# Changes to a minibinder against (d)CMP kinase

This site on (d)CMP kinase from an Alphaproteobacteria bacterium posed a mixed chemical problem. A binder had to cover an alanine-rich helix and the branched hydrocarbon side chains beside it, while also meeting the polar backbone of a strand and a rim of charged residues.

Target sequence: MKKPIITIAGSLGSGKSSTARAVAAALGFRHFSSGDLFRQLAVERGESIEAMNISAEVQRDIDLKVDNLLQEMYRTDDKLVIDSRMAWHWMPESFKVFLVLDPDTAAARIFGDLQGKGRLSEDATSIEEVRASIDRRFASEQKRYAALYGVNATDLLNFDIVVNTKHNDLKTVTAIVCAAYRAWQADDTN

Starting binder, 63 residues: MSEFEKKFEKLFKLARKLEKKVKTPEDLEKYKEAYEEVEKFYKSVGVFFDLDSKIKKLKEALK

All structures were computed, and effects on binding were predicted from them rather than measured.

At the start, the binder's first helix laid Phe4, Phe8 and Phe12 along the target helix, while its loop formed backbone hydrogen bonds from Gly46 to target Asn164 and from Phe48 to target Val162. Below, residues numbered above 63 belong to the target, as does Lys2, and all others to the binder. Each candidate was made from the best design so far, the template, and replaced it only if predicted to be better.

## 1. F12Y/F48W

F12Y/F48W was predicted to be strongly affinity-reducing. In the template, Phe12 sat among target Phe95, Ile161, Ala180 and Ala183, and Phe48 lay against Leu156 and Val162. The candidate could not be placed reliably, so the loss could not be traced to either enlarged ring.

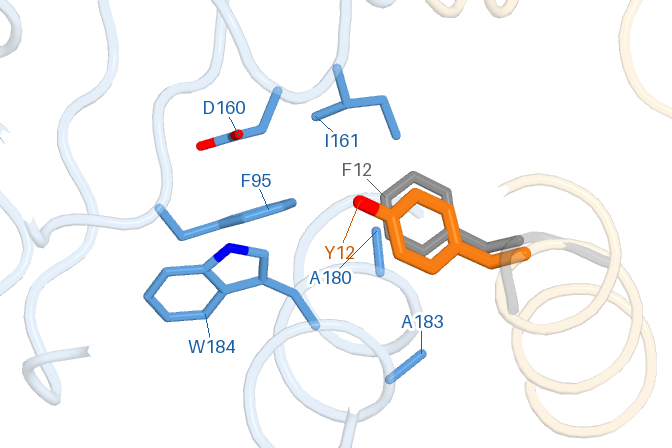
F12Y is shown near target Phe95, Asp160 and Ile161, with the old side chain gray, the new one orange and target residues blue. Here and below, any dashes link polar atoms that lie close in one sampled model; the text follows the consensus of the predictions, so the two can differ.

## 2. F12L/K13F

The computed effect of F12L/K13F on binding was a large decrease. Both first-helix positions had touched target Ala183, and no dependable binding mode remained. Leucine may have underfilled the space around Phe12, but replacing the charged Lys13 with a ring could also have contributed.

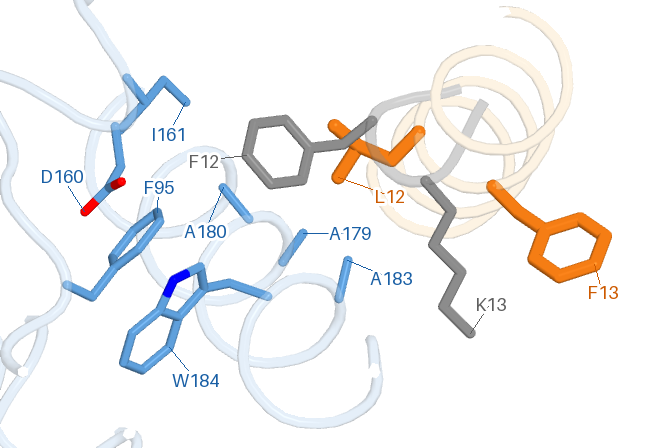
F12L/K13F is shown with target Phe95, Ile161, Ala180 and Ala183.

## 3. F12E/K20E

The binder bearing F12E/K20E was expected to stick far worse than the template, and its position was uncertain. Lys20 had only grazed target Asp187 and Thr189. A carboxylate in the nonpolar surroundings of Phe12 would be costly to strip of water, although repulsion between Glu20 and Asp187 was also possible.

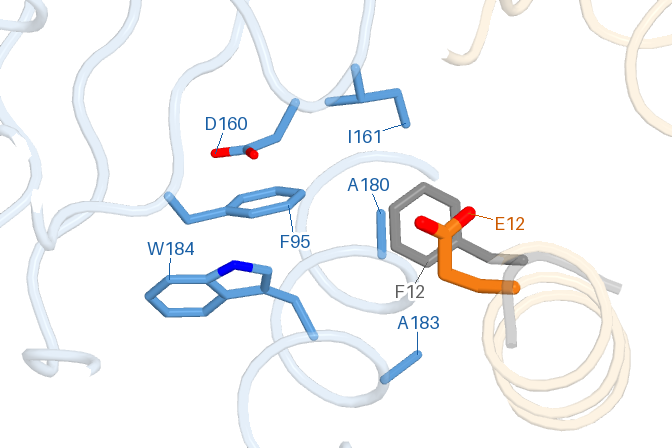
F12E is shown among target Phe95, Asp160, Ile161 and Trp184.

## 4. E5Y/V45L

Prediction classed E5Y/V45L as strongly affinity-reducing. Glu5 had rested on target Ala175 and Ala179 and formed a salt bridge with Arg182, which tyrosine could not reproduce. Val45, in the second helix, had made a backbone hydrogen bond to Asn168. With no trustworthy complex, neither change could be singled out.

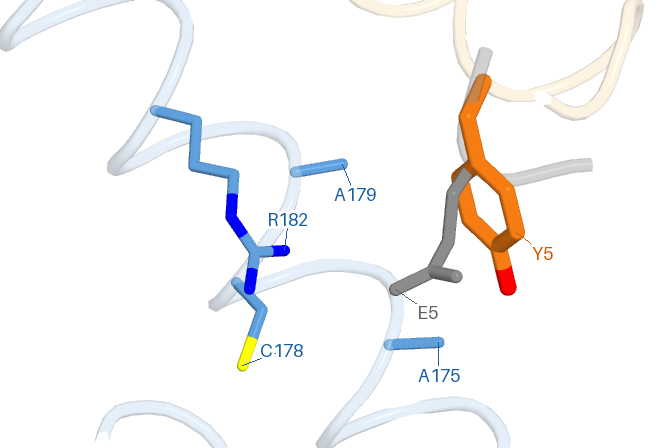
E5Y is shown beside target Ala175, Ala179 and Arg182.

## 5. F4L/G46D

For F4L/G46D, modelled binding decreased. Leu4 kept the contact Phe4 had made with target Ile176 but traded Ala175 for Ala179. Asp46 preserved the backbone bond to Asn164 and also leaned against that residue.

Elsewhere, Glu5 lost Ala175 and its salt bridge to Arg182, and Phe8 lost Ile161. The first helix may have settled less favorably, at a cost that new contacts from Phe12 to Trp184 and Ser53 to Leu157 did not repay.

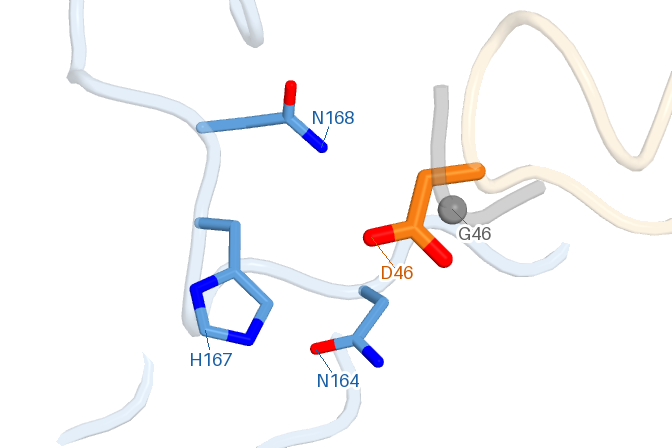
G46D is shown with target Asn164, His167 and Asn168.

## 6. F12Y/K32R

With F12Y/K32R, the binder was predicted to hold the target far less well than the template, and no reliable complex emerged. Lys32, in the second helix, had no consistent target contact. Suspicion therefore fell on the hydroxyl added at position 12 in this template, though an indirect effect of Arg32 was not excluded.

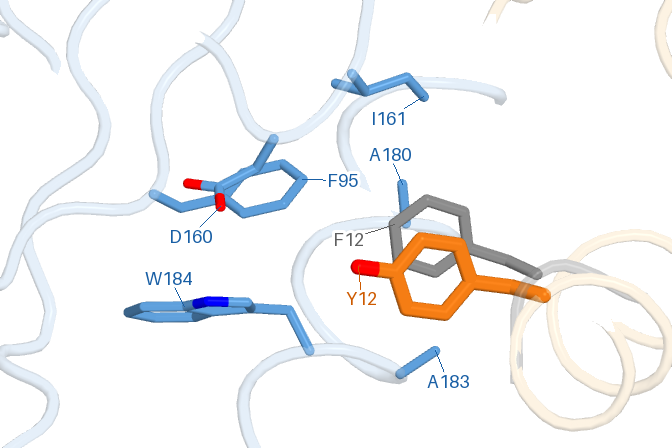
F12Y is shown with target Phe95, Ile161, Ala180 and Ala183.

## 7. E5F/F48R

E5F/F48R was computed to reduce affinity sharply. It removed the acid paired with target Arg182 and put a positive charge where Phe48 had covered Leu156 and Val162. Either mismatch could have mattered, but the candidate's placement was too uncertain to tell. The starting design remained the template.

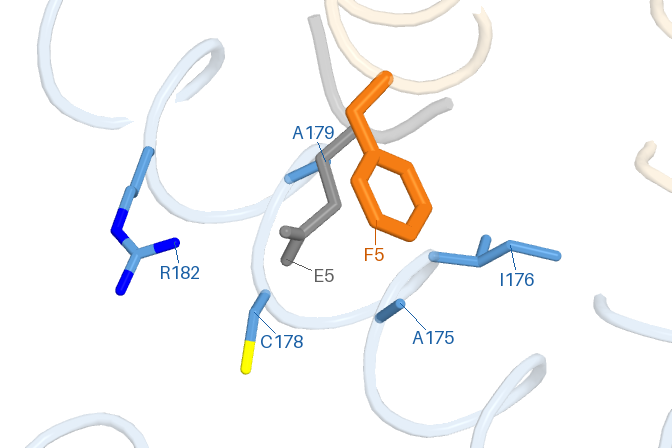
E5F is shown near target Ala175, Ile176, Ala179 and Arg182.

## 8. F8M/F12Y

The predicted effect of F8M/F12Y on binding was a large increase. Met8 kept target Ile176 and Ala179 but gave up Ile161 and Ala180. Tyr12 retained the partners of Phe12, added Trp184 and hydrogen-bonded to the backbone of Asp160. Binder Arg16 lost both its salt bridge to Asp187 and its proximity to the like-charged target Lys2.

Tyrosine had fared badly in both candidates that kept Phe8, so flexible methionine may have given the ring room to satisfy its hydroxyl. Neither change was tested alone, and both were carried forward in the new template.

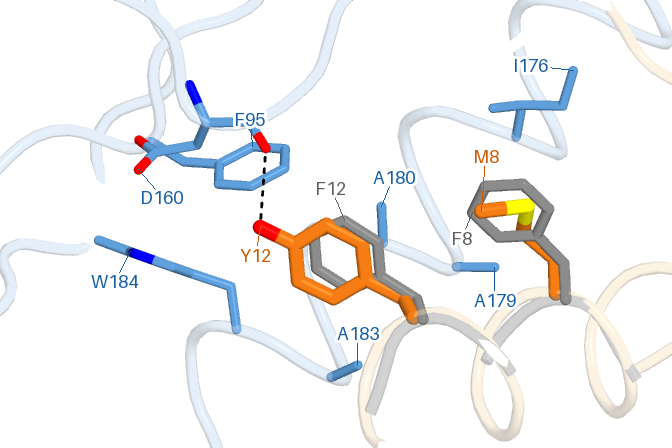
F8M/F12Y is shown with target Phe95, Asp160, Ile176, Ala179 and Trp184.

## 9. F48W/D50P

The binder carrying F48W/D50P was expected to stick far worse than the template. Trp48 kept target Leu156 and Val162 but lost Val100, which Phe48 reached in this template. Pro50, like Asp50, only brushed the target. Phe49 gained Ile161 as Tyr12 lost it. Proline may have constrained the backbone entering the third helix, but the contacts did not explain so large a loss.

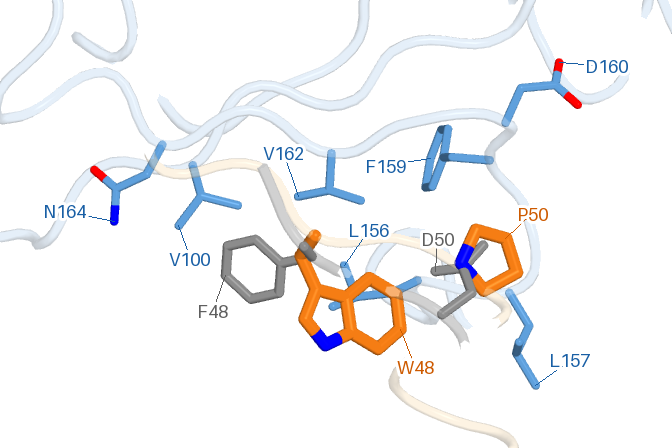
F48W/D50P is shown with target Val100, Leu156, Phe159 and Val162.

## 10. K20R/V45T

K20R/V45T was predicted to be strongly affinity-reducing. Arg20 lost the salt bridge that Lys20 now made with target Asp187. Thr45 kept the backbone bond to Asn168 but lost valine's contact with Ile176, plausibly because a hydroxyl suited that hydrocarbon less than a methyl did. Tyr12 also lost Ile161 and its bond to Asp160, so the disturbance extended beyond the changed positions.

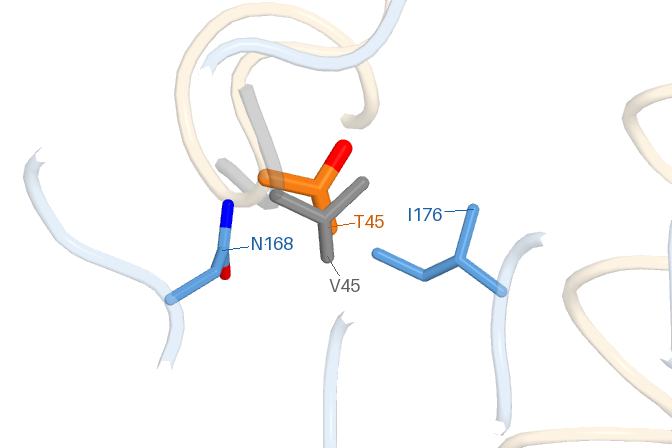
V45T is shown beside target Asn168 and Ile176.

## 11. F48W/F49T

For F48W/F49T, computed binding increased. Trp48 exchanged target Val100 for Leu157 while keeping Leu156, Val162 and the backbone bond. Thr49 settled against Ile161, whereas Phe49 had lacked a stable partner. Glu9 gained Ala179, and Arg16 returned to its place near Asp187 and target Lys2.

The broad indole and its smaller neighbor may have fitted the loop more closely to the strand. Since F48W had fared poorly with D50P, tryptophan alone could not take the credit. Both changes entered the template.

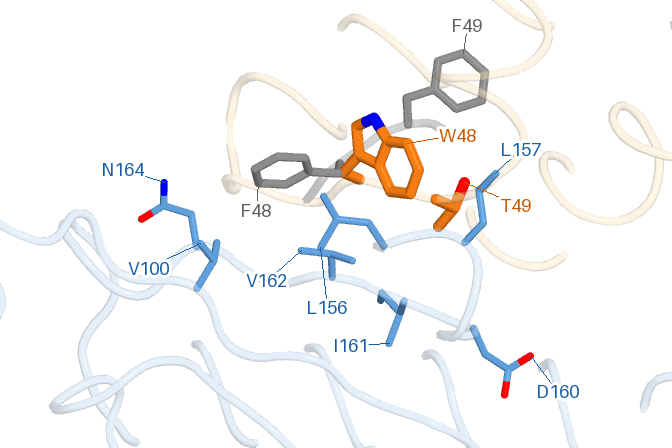
F48W/F49T is shown with target Leu156, Leu157, Ile161 and Val162.

## 12. E5Q/E9R

The E5Q/E9R binder was modelled as sticking far worse than the template, with no dependable placement. Glu5 had paired with target Arg182, and Glu9 had lain on Ala179 and Ala183. Removing both acids and adding a base probably made this helix face a poor electrostatic match for Arg182.

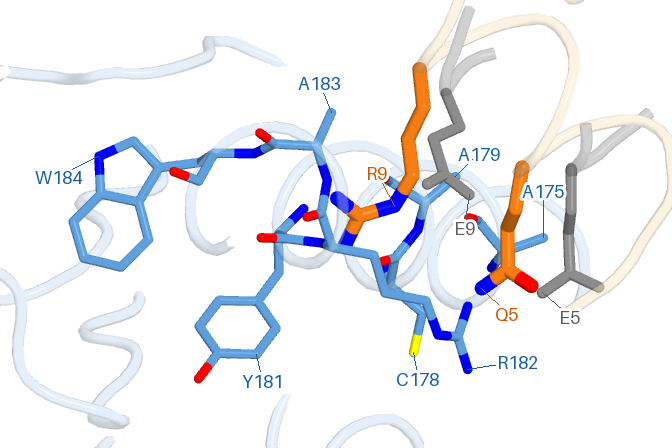
E5Q/E9R is overlaid on the template's pose near target Ala179, Arg182 and Ala183.

## 13. V45Q/W48M

Prediction classed V45Q/W48M as strongly affinity-reducing. Both positions kept their backbone hydrogen bonds, but Gln45 lost target Ile176, and Met48 lost the indole's packing against Leu156, Leu157 and Val162. Tyr12 and Thr49 also parted from Ile161. Backbone pairing apparently could not compensate for the missing nonpolar cover.

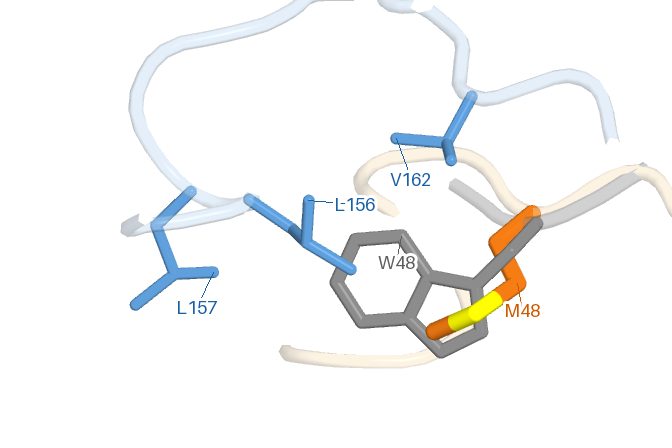
W48M is shown against target Leu156, Leu157 and Val162.

## 14. E9Y/V47Y

The expected effect of E9Y/V47Y on binding was a large decrease. Val47 had nestled against target Ile161 and Ile176, where strand met helix, and tyrosine was plausibly too bulky there. No credible complex was available to confirm this, and the change at Glu9, over Ala179 and Ala183, may have shared the blame.

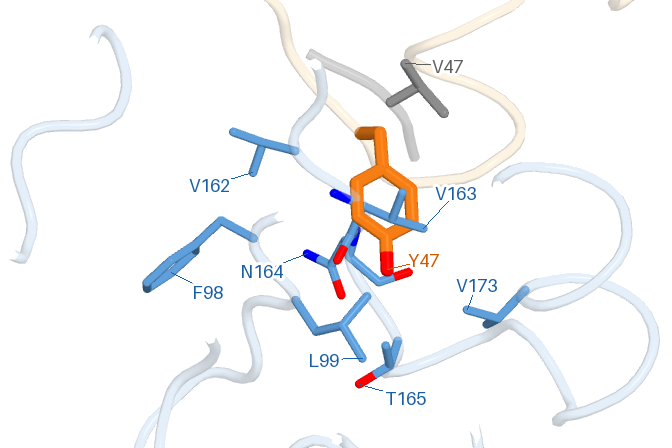
V47Y is overlaid on the template's pose near target Val162, Val163 and Asn164.

## 15. K20R/W48Y

The binder bearing K20R/W48Y was predicted to stick about as well as the template, which was retained. Arg20 preserved the salt bridge to target Asp187 and touched Thr189 instead of hydrogen-bonding to it. Tyr48 kept its packing and backbone bond with Val162 but lost both leucines. An aromatic ring on Val162 may have sufficed, unless the two changes offset each other.

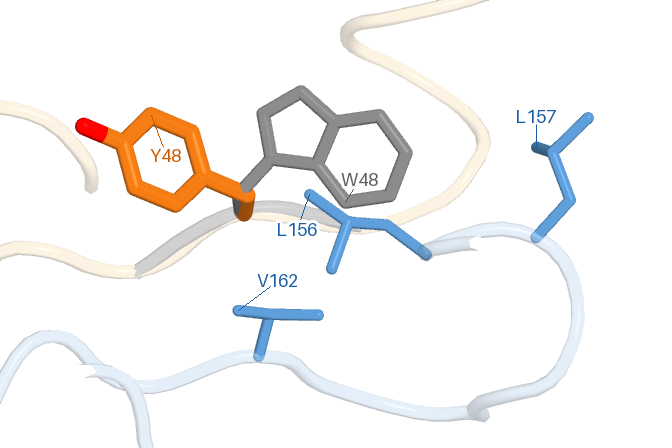
W48Y is shown with target Leu156, Leu157 and Val162.

## 16. G46D/V47I

G46D/V47I was computed to be roughly affinity-neutral and was not carried forward. Asp46 again kept the backbone bond to target Asn164 and added packing there. Ile47 held Ile176 and exchanged Ile161 for Val163. This tolerance suggested, without proving it, that F4L had been the costlier part of candidate 5.

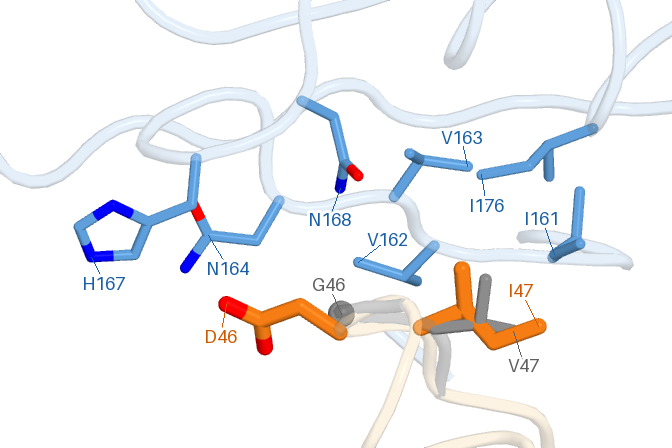
G46D/V47I is shown with target Ile161, Val163, Asn164 and Ile176.

## 17. M1E/F4T

For M1E/F4T, predicted binding fell steeply, and the binder could not be positioned with confidence. Met1, at the chain's tip, had scarcely reached target Arg182, whereas Phe4 had covered Thr172, Ala175 and Ile176. Replacing that ring with a small polar side chain was the likelier cause, although it was not isolated.

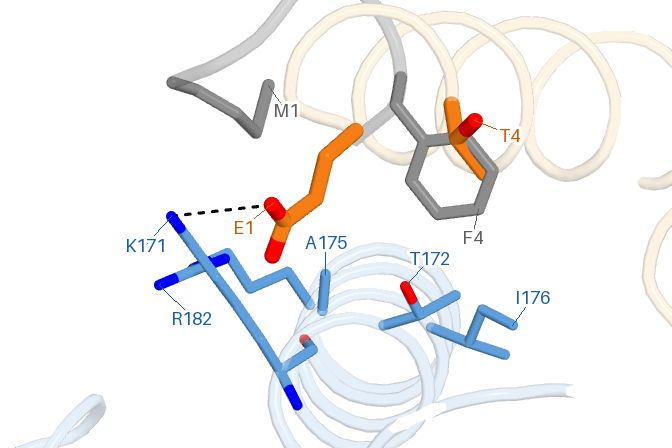
M1E/F4T is shown near target Thr172, Ala175, Ile176 and Arg182.

## What the target asked of a binder

The best design was candidate 11, carrying F8M/F12Y/F48W/T49 in place of the original residues through the paired changes F8M/F12Y and F48W/F49T. It was predicted to bind far better than the start, with a confidently modelled interface.

Final sequence: MSEFEKKMEKLYKLARKLEKKVKTPEDLEKYKEAYEEVEKFYKSVGVWTDLDSKIKKLKEALK

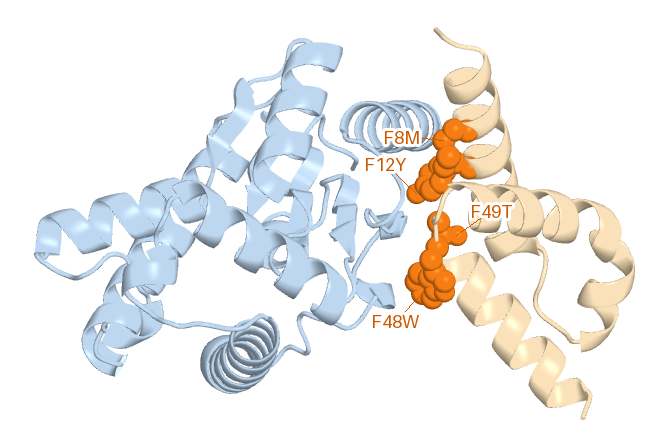
The final complex is shown with the target pale blue, the binder pale orange and the side chains that differ from the start as orange spheres.

On the binder's first helix, the predictions favored a nonpolar stripe: phenylalanine at 4 over target Ile176, and flexible methionine at 8 paired with tyrosine at 12, which reached the Asp160 backbone. Complementary charges flanked it, with Glu5 facing Arg182 and a basic residue at 20 facing Asp187.

In and beside the loop, they favored backbone bonds from positions 45, 46 and 48 to target Asn168, Asn164 and Val162. These were supported by valine at 45, valine or isoleucine at 47, and tryptophan or tyrosine at 48 alongside Thr49.

Because changes came in pairs, the warnings were less certain. The predictions disfavored candidates that shrank Phe4, removed the acid at 5, lost the ring at 12 or combined Tyr12 with Phe8. They also went against those with a polar residue at 45, a bulky ring at 47, a nonaromatic residue at 48 or proline at 50.